Q: Which surface of the target does the binder cover? The target is the DUF385 domain-containing protein from Solirubrobacter, and the binder is an antibody Fv, a VH paired with a VL.
Target: MLMRRVVNPVMDRLLRSRFHALAGRHTVLLEVRGRRSGRVFRVPVTALPGERAGELIVRSRPGRTWWRNLRGGAPVGVWIGGSRRTGVGTVRGDDQDPCVSLRFE
Starting design: VH: EVQLVESGGGLVQPKGSLKLSCATSGFTFSDYTMHWVRQAPGKDLEWVARIDNEDNNYATYYAASVKDRITISRDDSQSMLYLEMNSLRSEDTAMYYCVREYPVDDDGELDFWGQGTTLTVSS VL: EIQMTQTTSSLSASLGDRVTISCRASQDINNYLNWYQQQPDGAVKLLIYYTDSLQSGVPSRFSGSGSGTDYSLTITNLEQEDIATYFCQQARSDPWTFGGGTKLEIK

A: It covers a patch rich in arginine. One part is the loop and strand from G34 to V43, which includes R35, R36, R39 and R42; the other runs from G63 to R68, where a loop enters a helix, and includes R64, T65 and W66. VH supplies most of the contacts, many of them from acidic residues in CDR-H3, while VL reaches R35, R36 and the G63 to R68 stretch. Residues are numbered sequentially along each chain. Structures and binding outcomes alike are a model's estimates, plausible perhaps, but not measurements.

Q: Take P103S+D106E, both in CDR-H3 of VH. P103 only grazes the target's F41, while D106 forms salt bridges with R36 and R39, packs against G34, R36 and F41, and hydrogen-bonds around R35 to S37. Is this variant predicted to bind worse than the working design?

A: Yes, worse. Neither new side chain is placed with confidence, so the contacts can't divide the blame. Glutamate keeps the charge of D106, but its extra length may not suit so closely packed a spot.

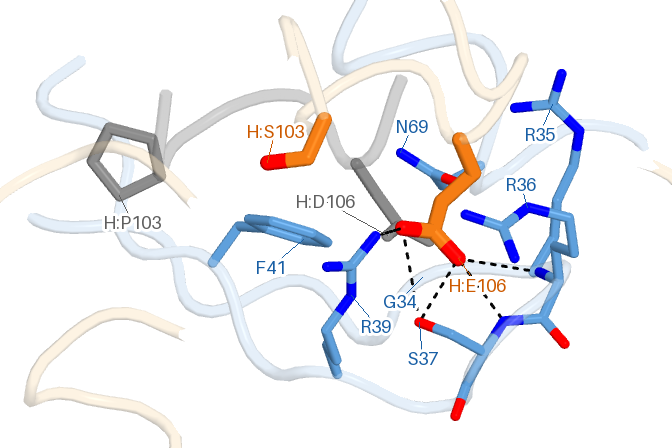
VH D106E and P103S, with old side chains gray, new ones orange, and target residues G34, R35, R36, S37, R39, F41 and N69 blue. Each close-up shows one of several predicted models, with close polar atoms joined by dashes; the text counts only contacts that most of the models share.

Q: Next, Y32V+S53Y in VL. Y32, in CDR-L1, packs against the target's R35 and R36 and hydrogen-bonds to R35; S53, in CDR-L2, makes slight contact with G63 and T65. Is predicted binding enhanced?

A: No, diminished. The model is unsure where either new side chain sits. Valine has neither the ring nor the hydroxyl of Y32, which may be part of the cost, though S53Y could contribute too.

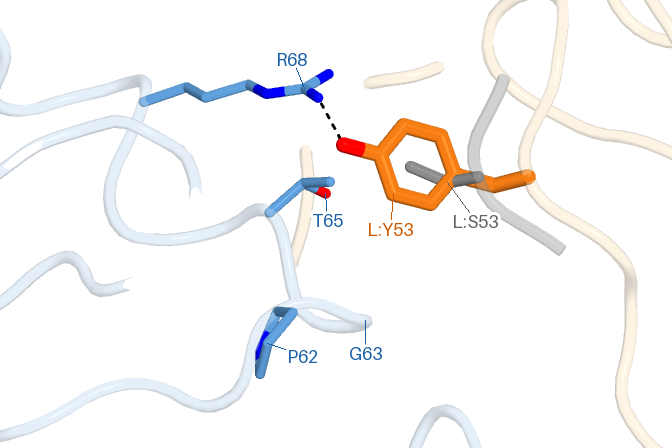
VL S53Y near target residues P62, G63, T65 and R68.

Q: Now T28I in VH with Y32W in VL. T28, in CDR-H1, lightly touches the target's P9, V10 and R13, and Y32 has the contacts just described. How should the variant be ranked?

A: Above the working design, by prediction, so both substitutions are carried forward. I28 packs against P9. W32 keeps the packing on R35 and R36 but gives up the hydrogen bond, and VH Y102 loses its bond to R64. A broad aromatic ring lying against arginines is a likely help, though the pair can't be separated.

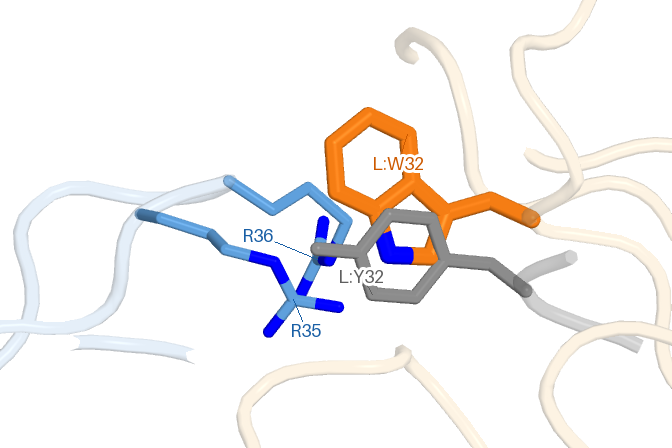
VL Y32W beside target residues R35 and R36.

Q: Does D107V in VH with Y50W in VL leave predicted binding intact? D107, in CDR-H3, has a salt bridge with the target's R35, and Y50, in CDR-L2, packs on R68.

A: No, it impairs it severely. Neither replacement has a trustworthy position. Valine can't offer R35 a negative charge, which probably accounts for some of the loss; the share due to Y50W is unknown.

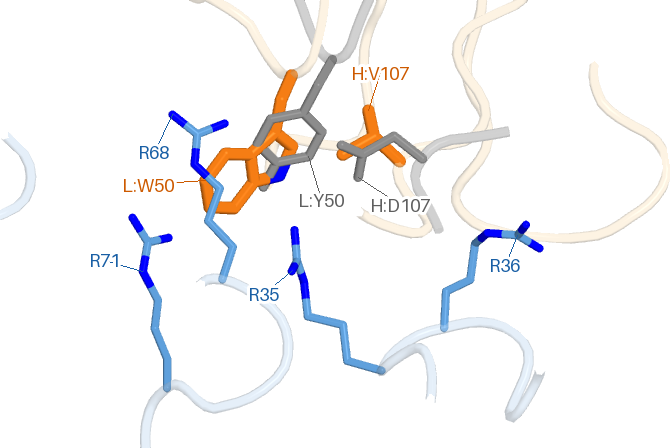
VL Y50W and VH D107V near target residues R35, R36, R68 and R71.

Q: Does D52V in VH with S53P in VL strengthen or weaken the predicted complex? D52, in CDR-H2, forms a salt bridge with the target's R39; S53 has no steady contact.

A: It weakens it. V52 still packs on R39, and P53 just grazes G63 and T65. The likeliest reason is that valine replaces a charge attraction with mere packing.

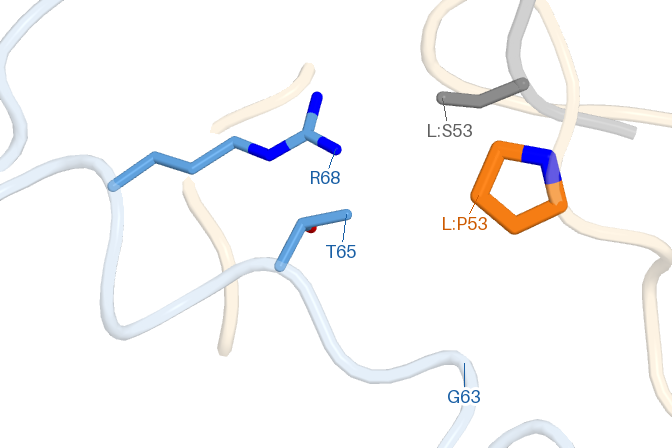
VL S53P near target residues G63, T65 and R68.

Q: Should I expect a boost from Y32K+D105E in VH? Y32, in CDR-H1, has no steady contact. D105, in CDR-H3, packs on and hydrogen-bonds to the target's T65, and its backbone bonds to N69.

A: No, the prediction is a decline. Yet E105 gains a salt bridge with R64, hydrogen bonds to the backbone of T65 and W66, and packing on W66, while keeping its T65 contacts. The new contacts therefore don't explain the result. K32 touches nothing steadily, but a positive charge facing an arginine-rich surface may be unwelcome.

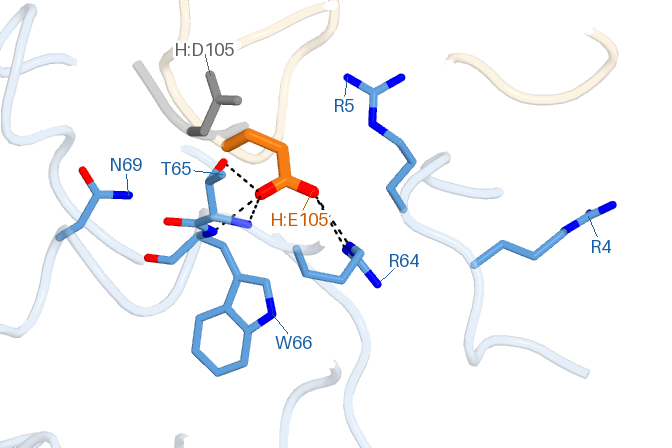
VH D105E near target residues R4, R5, R64, T65, W66 and N69.

Q: Is D106H+D107Y, in VH, predicted to bind worse than the working design? D106 spans G34 to F41 on the target, with salt bridges to R36 and R39, and D107 pairs with R35.

A: Yes, far worse. Neither new side chain is confidently placed. The variant removes two acids that face arginines, and that lost charge is a reasonable suspect.

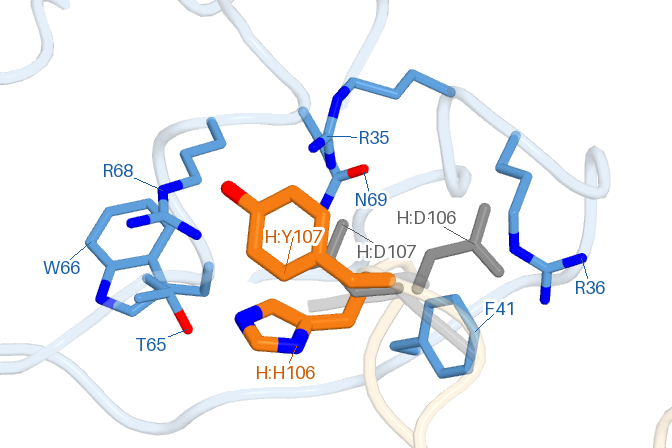
VH D106H and D107Y, laid onto the earlier design's pose, with target residues R35, R36, F41, T65, W66, R68 and N69.

Q: Is predicted binding enhanced by Y102H+F112W in VH? Both are in CDR-H3: Y102 packs on the target's R5, and F112 has no steady contact.

A: No, diminished. H102 trades that packing for a hydrogen bond to R64, W112 still makes no steady contact, and D105 gains hydrogen bonds to the backbone of T65 and W66. On contacts alone, the drop is unexplained.

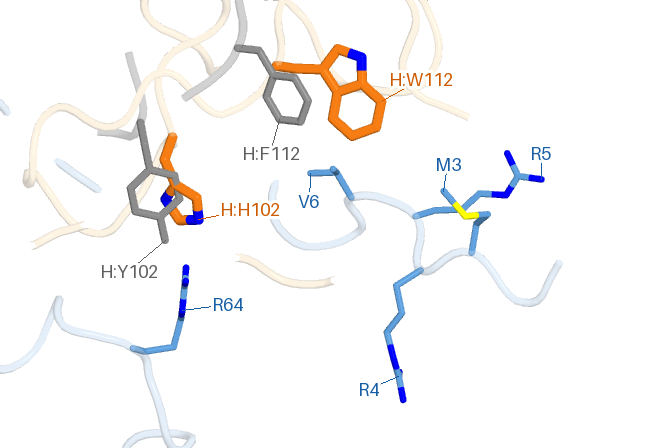
VH Y102H and F112W near target residues M3, R4, R5, V6 and R64.

Q: How should Y102H in VH with Y50L in VL be ranked? Y102 packs on the target's R5 and Y50 on R68.

A: Below the working design, by prediction. H102 packs on and hydrogen-bonds to R64, and L50 packs on T65 and R68. D105 gains a salt bridge with R64 but loses its backbone bond to N69. Again the contacts give no clear reason; both substitutions do remove an aromatic tyrosine.

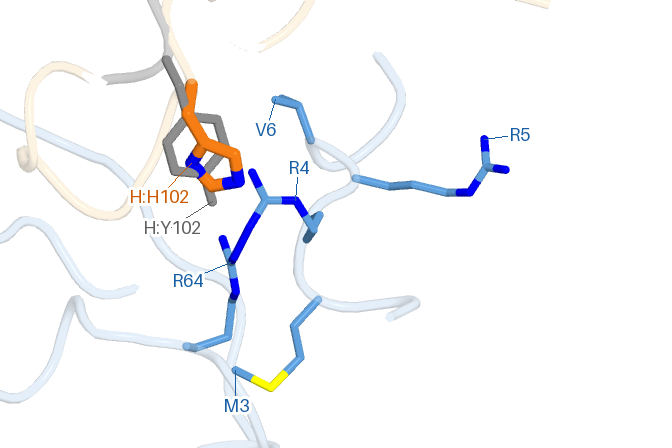
VH Y102H near target residues M3, R4, R5, V6 and R64.

Q: Does Y32L+D105L in VH leave predicted binding intact? Y32 has no steady contact, and D105 holds the target's T65 and, through its backbone, N69.

A: No, it impairs it badly. Neither leucine has a reliable position. Leucine's side chain can't hydrogen-bond to T65 as aspartate's does, a plausible part of the loss.

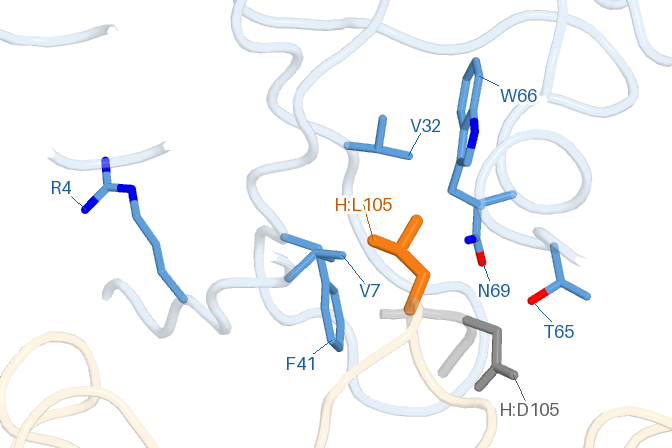
VH D105L near target residues R4, V7, V32, F41, T65, W66 and N69.

Q: Does P103A in VH with Y49T in VL strengthen or weaken the predicted complex? P103 brushes the target's F41, and Y49, a framework residue, brushes G63 and T65.

A: It weakens it. A103 grazes F41 and R42, while T49 has no steady contact. D105 swaps its bonds to the T65 side chain and N69 for a salt bridge with R64 and a bond to the W66 backbone. Losing the larger tyrosine may matter, but the picture is mixed.

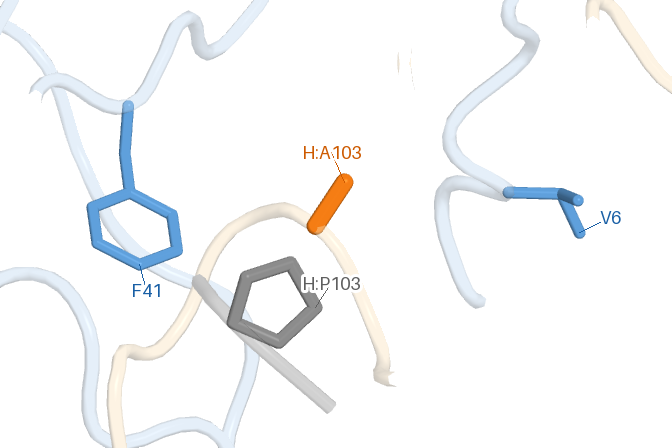
VH P103A near target residues V6 and F41.

Q: Should I expect a boost from P103M in VH with Y49L in VL? The old residues make the same slight contacts with F41, G63 and T65.

A: No, a decline is predicted. M103 packs on R39, but L49 only skims R4. D105 again exchanges its earlier bonds for R64 and nearby backbone. Extra greasy bulk at 103 evidently isn't enough to offset whatever is lost.

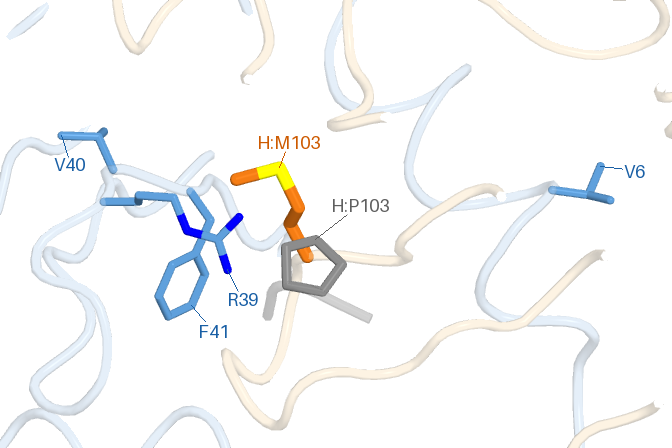
VH P103M near target residues V6, R39, V40 and F41.

Q: Is V104F, in CDR-H3 of VH, predicted to bind worse than the working design? V104 packs on the target's V6, V43 and W66.

A: No, it's better, and F104 is carried forward. The phenylalanine packs on N8 and P9 instead, D105 gains a salt bridge with R4, and F112 packs on R5. As the only substitution, V104F earns the predicted gain, probably through its larger aromatic surface.

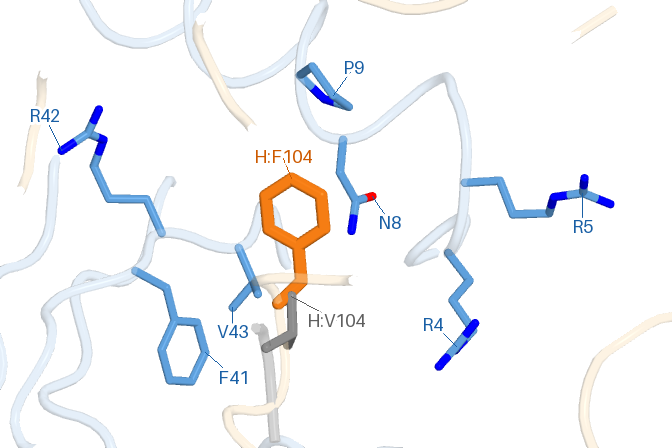
VH V104F near target residues R4, R5, N8, P9, F41, R42 and V43.

Q: Is predicted binding enhanced by P103D+D111Y in VH? P103 grazes the target's F41; D111, also in CDR-H3, has no steady contact.

A: Yes, enhanced, and both substitutions stay. D103 forms a salt bridge with R64, packs on it, and hydrogen-bonds to T65's side chain and backbone. Y111 still touches nothing steadily. The pose shifts, costing VH D31 and E101 salt bridges with R13 and R36. The new acid beside R64 is the likelier source of the gain, though D111Y isn't tested alone.

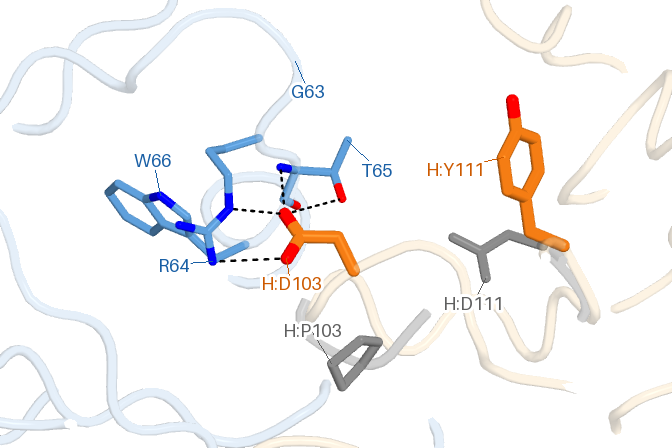
VH P103D and D111Y, with the old binder laid onto the new pose, near target residues G63, R64, T65 and W66.

Q: How should T33S+D103V in VH be ranked? T33, in CDR-H1, hydrogen-bonds to the target's R39, and D103 has the R64 and T65 contacts just described.

A: Far below the working design, by prediction. S33 keeps the bond to R39, but V103 only grazes F41 and R42. The pose shifts, and F104 loses its packing on F41 and W66. The missing charge at 103 is the likelier cause.

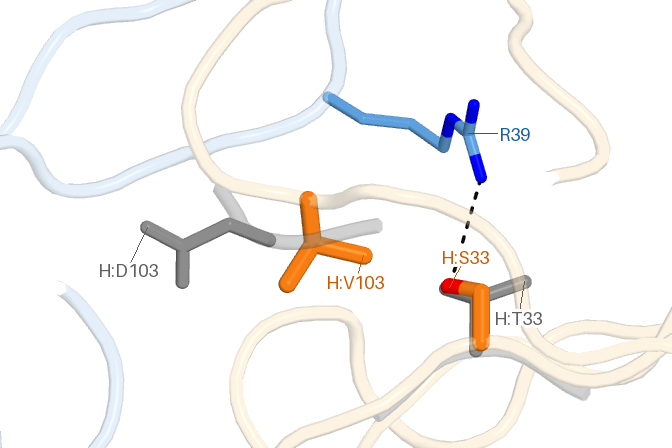
VH D103V and T33S, with the old binder laid onto the new pose, near target residue R39.

Q: Does D55E, in CDR-H2 of VH, leave predicted binding intact? D55 forms salt bridges with the target's R18 and R42 and packs on R42.

A: No, it impairs it severely. E55 isn't confidently placed. With the charge unchanged and nothing else altered, the longer side chain itself seems to be the problem.

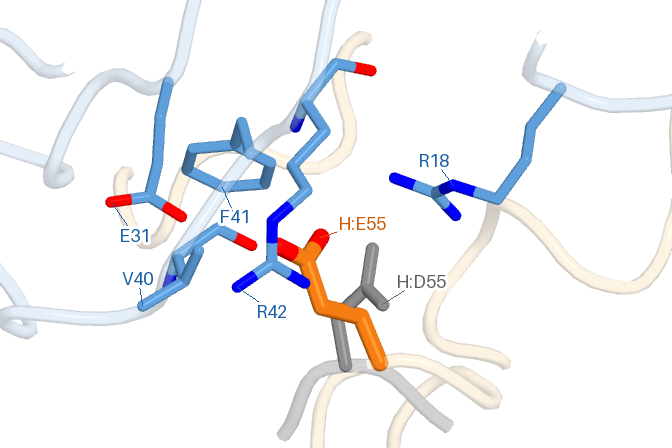
VH D55E, laid onto the earlier design's pose, near target residues R18, E31, V40, F41 and R42.

Q: Which design stands as the overall best?

A: The one carrying T28I, P103D, V104F and D111Y in VH and Y32W in VL, predicted to bind far better than the start.
Best design: VH: EVQLVESGGGLVQPKGSLKLSCATSGFIFSDYTMHWVRQAPGKDLEWVARIDNEDNNYATYYAASVKDRITISRDDSQSMLYLEMNSLRSEDTAMYYCVREYDFDDDGELYFWGQGTTLTVSS VL: EIQMTQTTSSLSASLGDRVTISCRASQDINNWLNWYQQQPDGAVKLLIYYTDSLQSGVPSRFSGSGSGTDYSLTITNLEQEDIATYFCQQARSDPWTFGGGTKLEIK

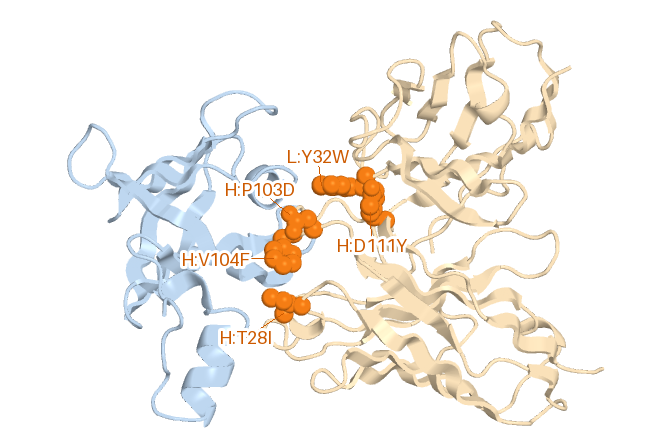
The whole final complex, with the target pale blue, the binder pale orange, and side chains that differ from the start as orange spheres.

Q: So what does this target want from a binder?

A: The predictions favor short acids set against its arginines. In VH, D52 faces R39, D55 faces R18 and R42, D103 faces R64, D106 faces R36 and R39, and D107 faces R35 and R68. D55 is the clearest case for keeping aspartate, since glutamate fails there alone; at 105 and 106 glutamate also fares worse, but only alongside other substitutions. At 103, serine, alanine, methionine and valine all appear in losing variants, and only aspartate in a winning one.

Aromatic side chains suit other spots: F104 in VH, supported by a variant of its own, and W32 in VL against R35 and R36, with less certainty because T28I came with it. Keeping tyrosine at VH 102 and VL 49 and 50 also looks prudent, though every test there was paired. What to avoid is replacing the acids that face arginines with neutral or greasy residues, or assuming that more contacts mean tighter predicted binding.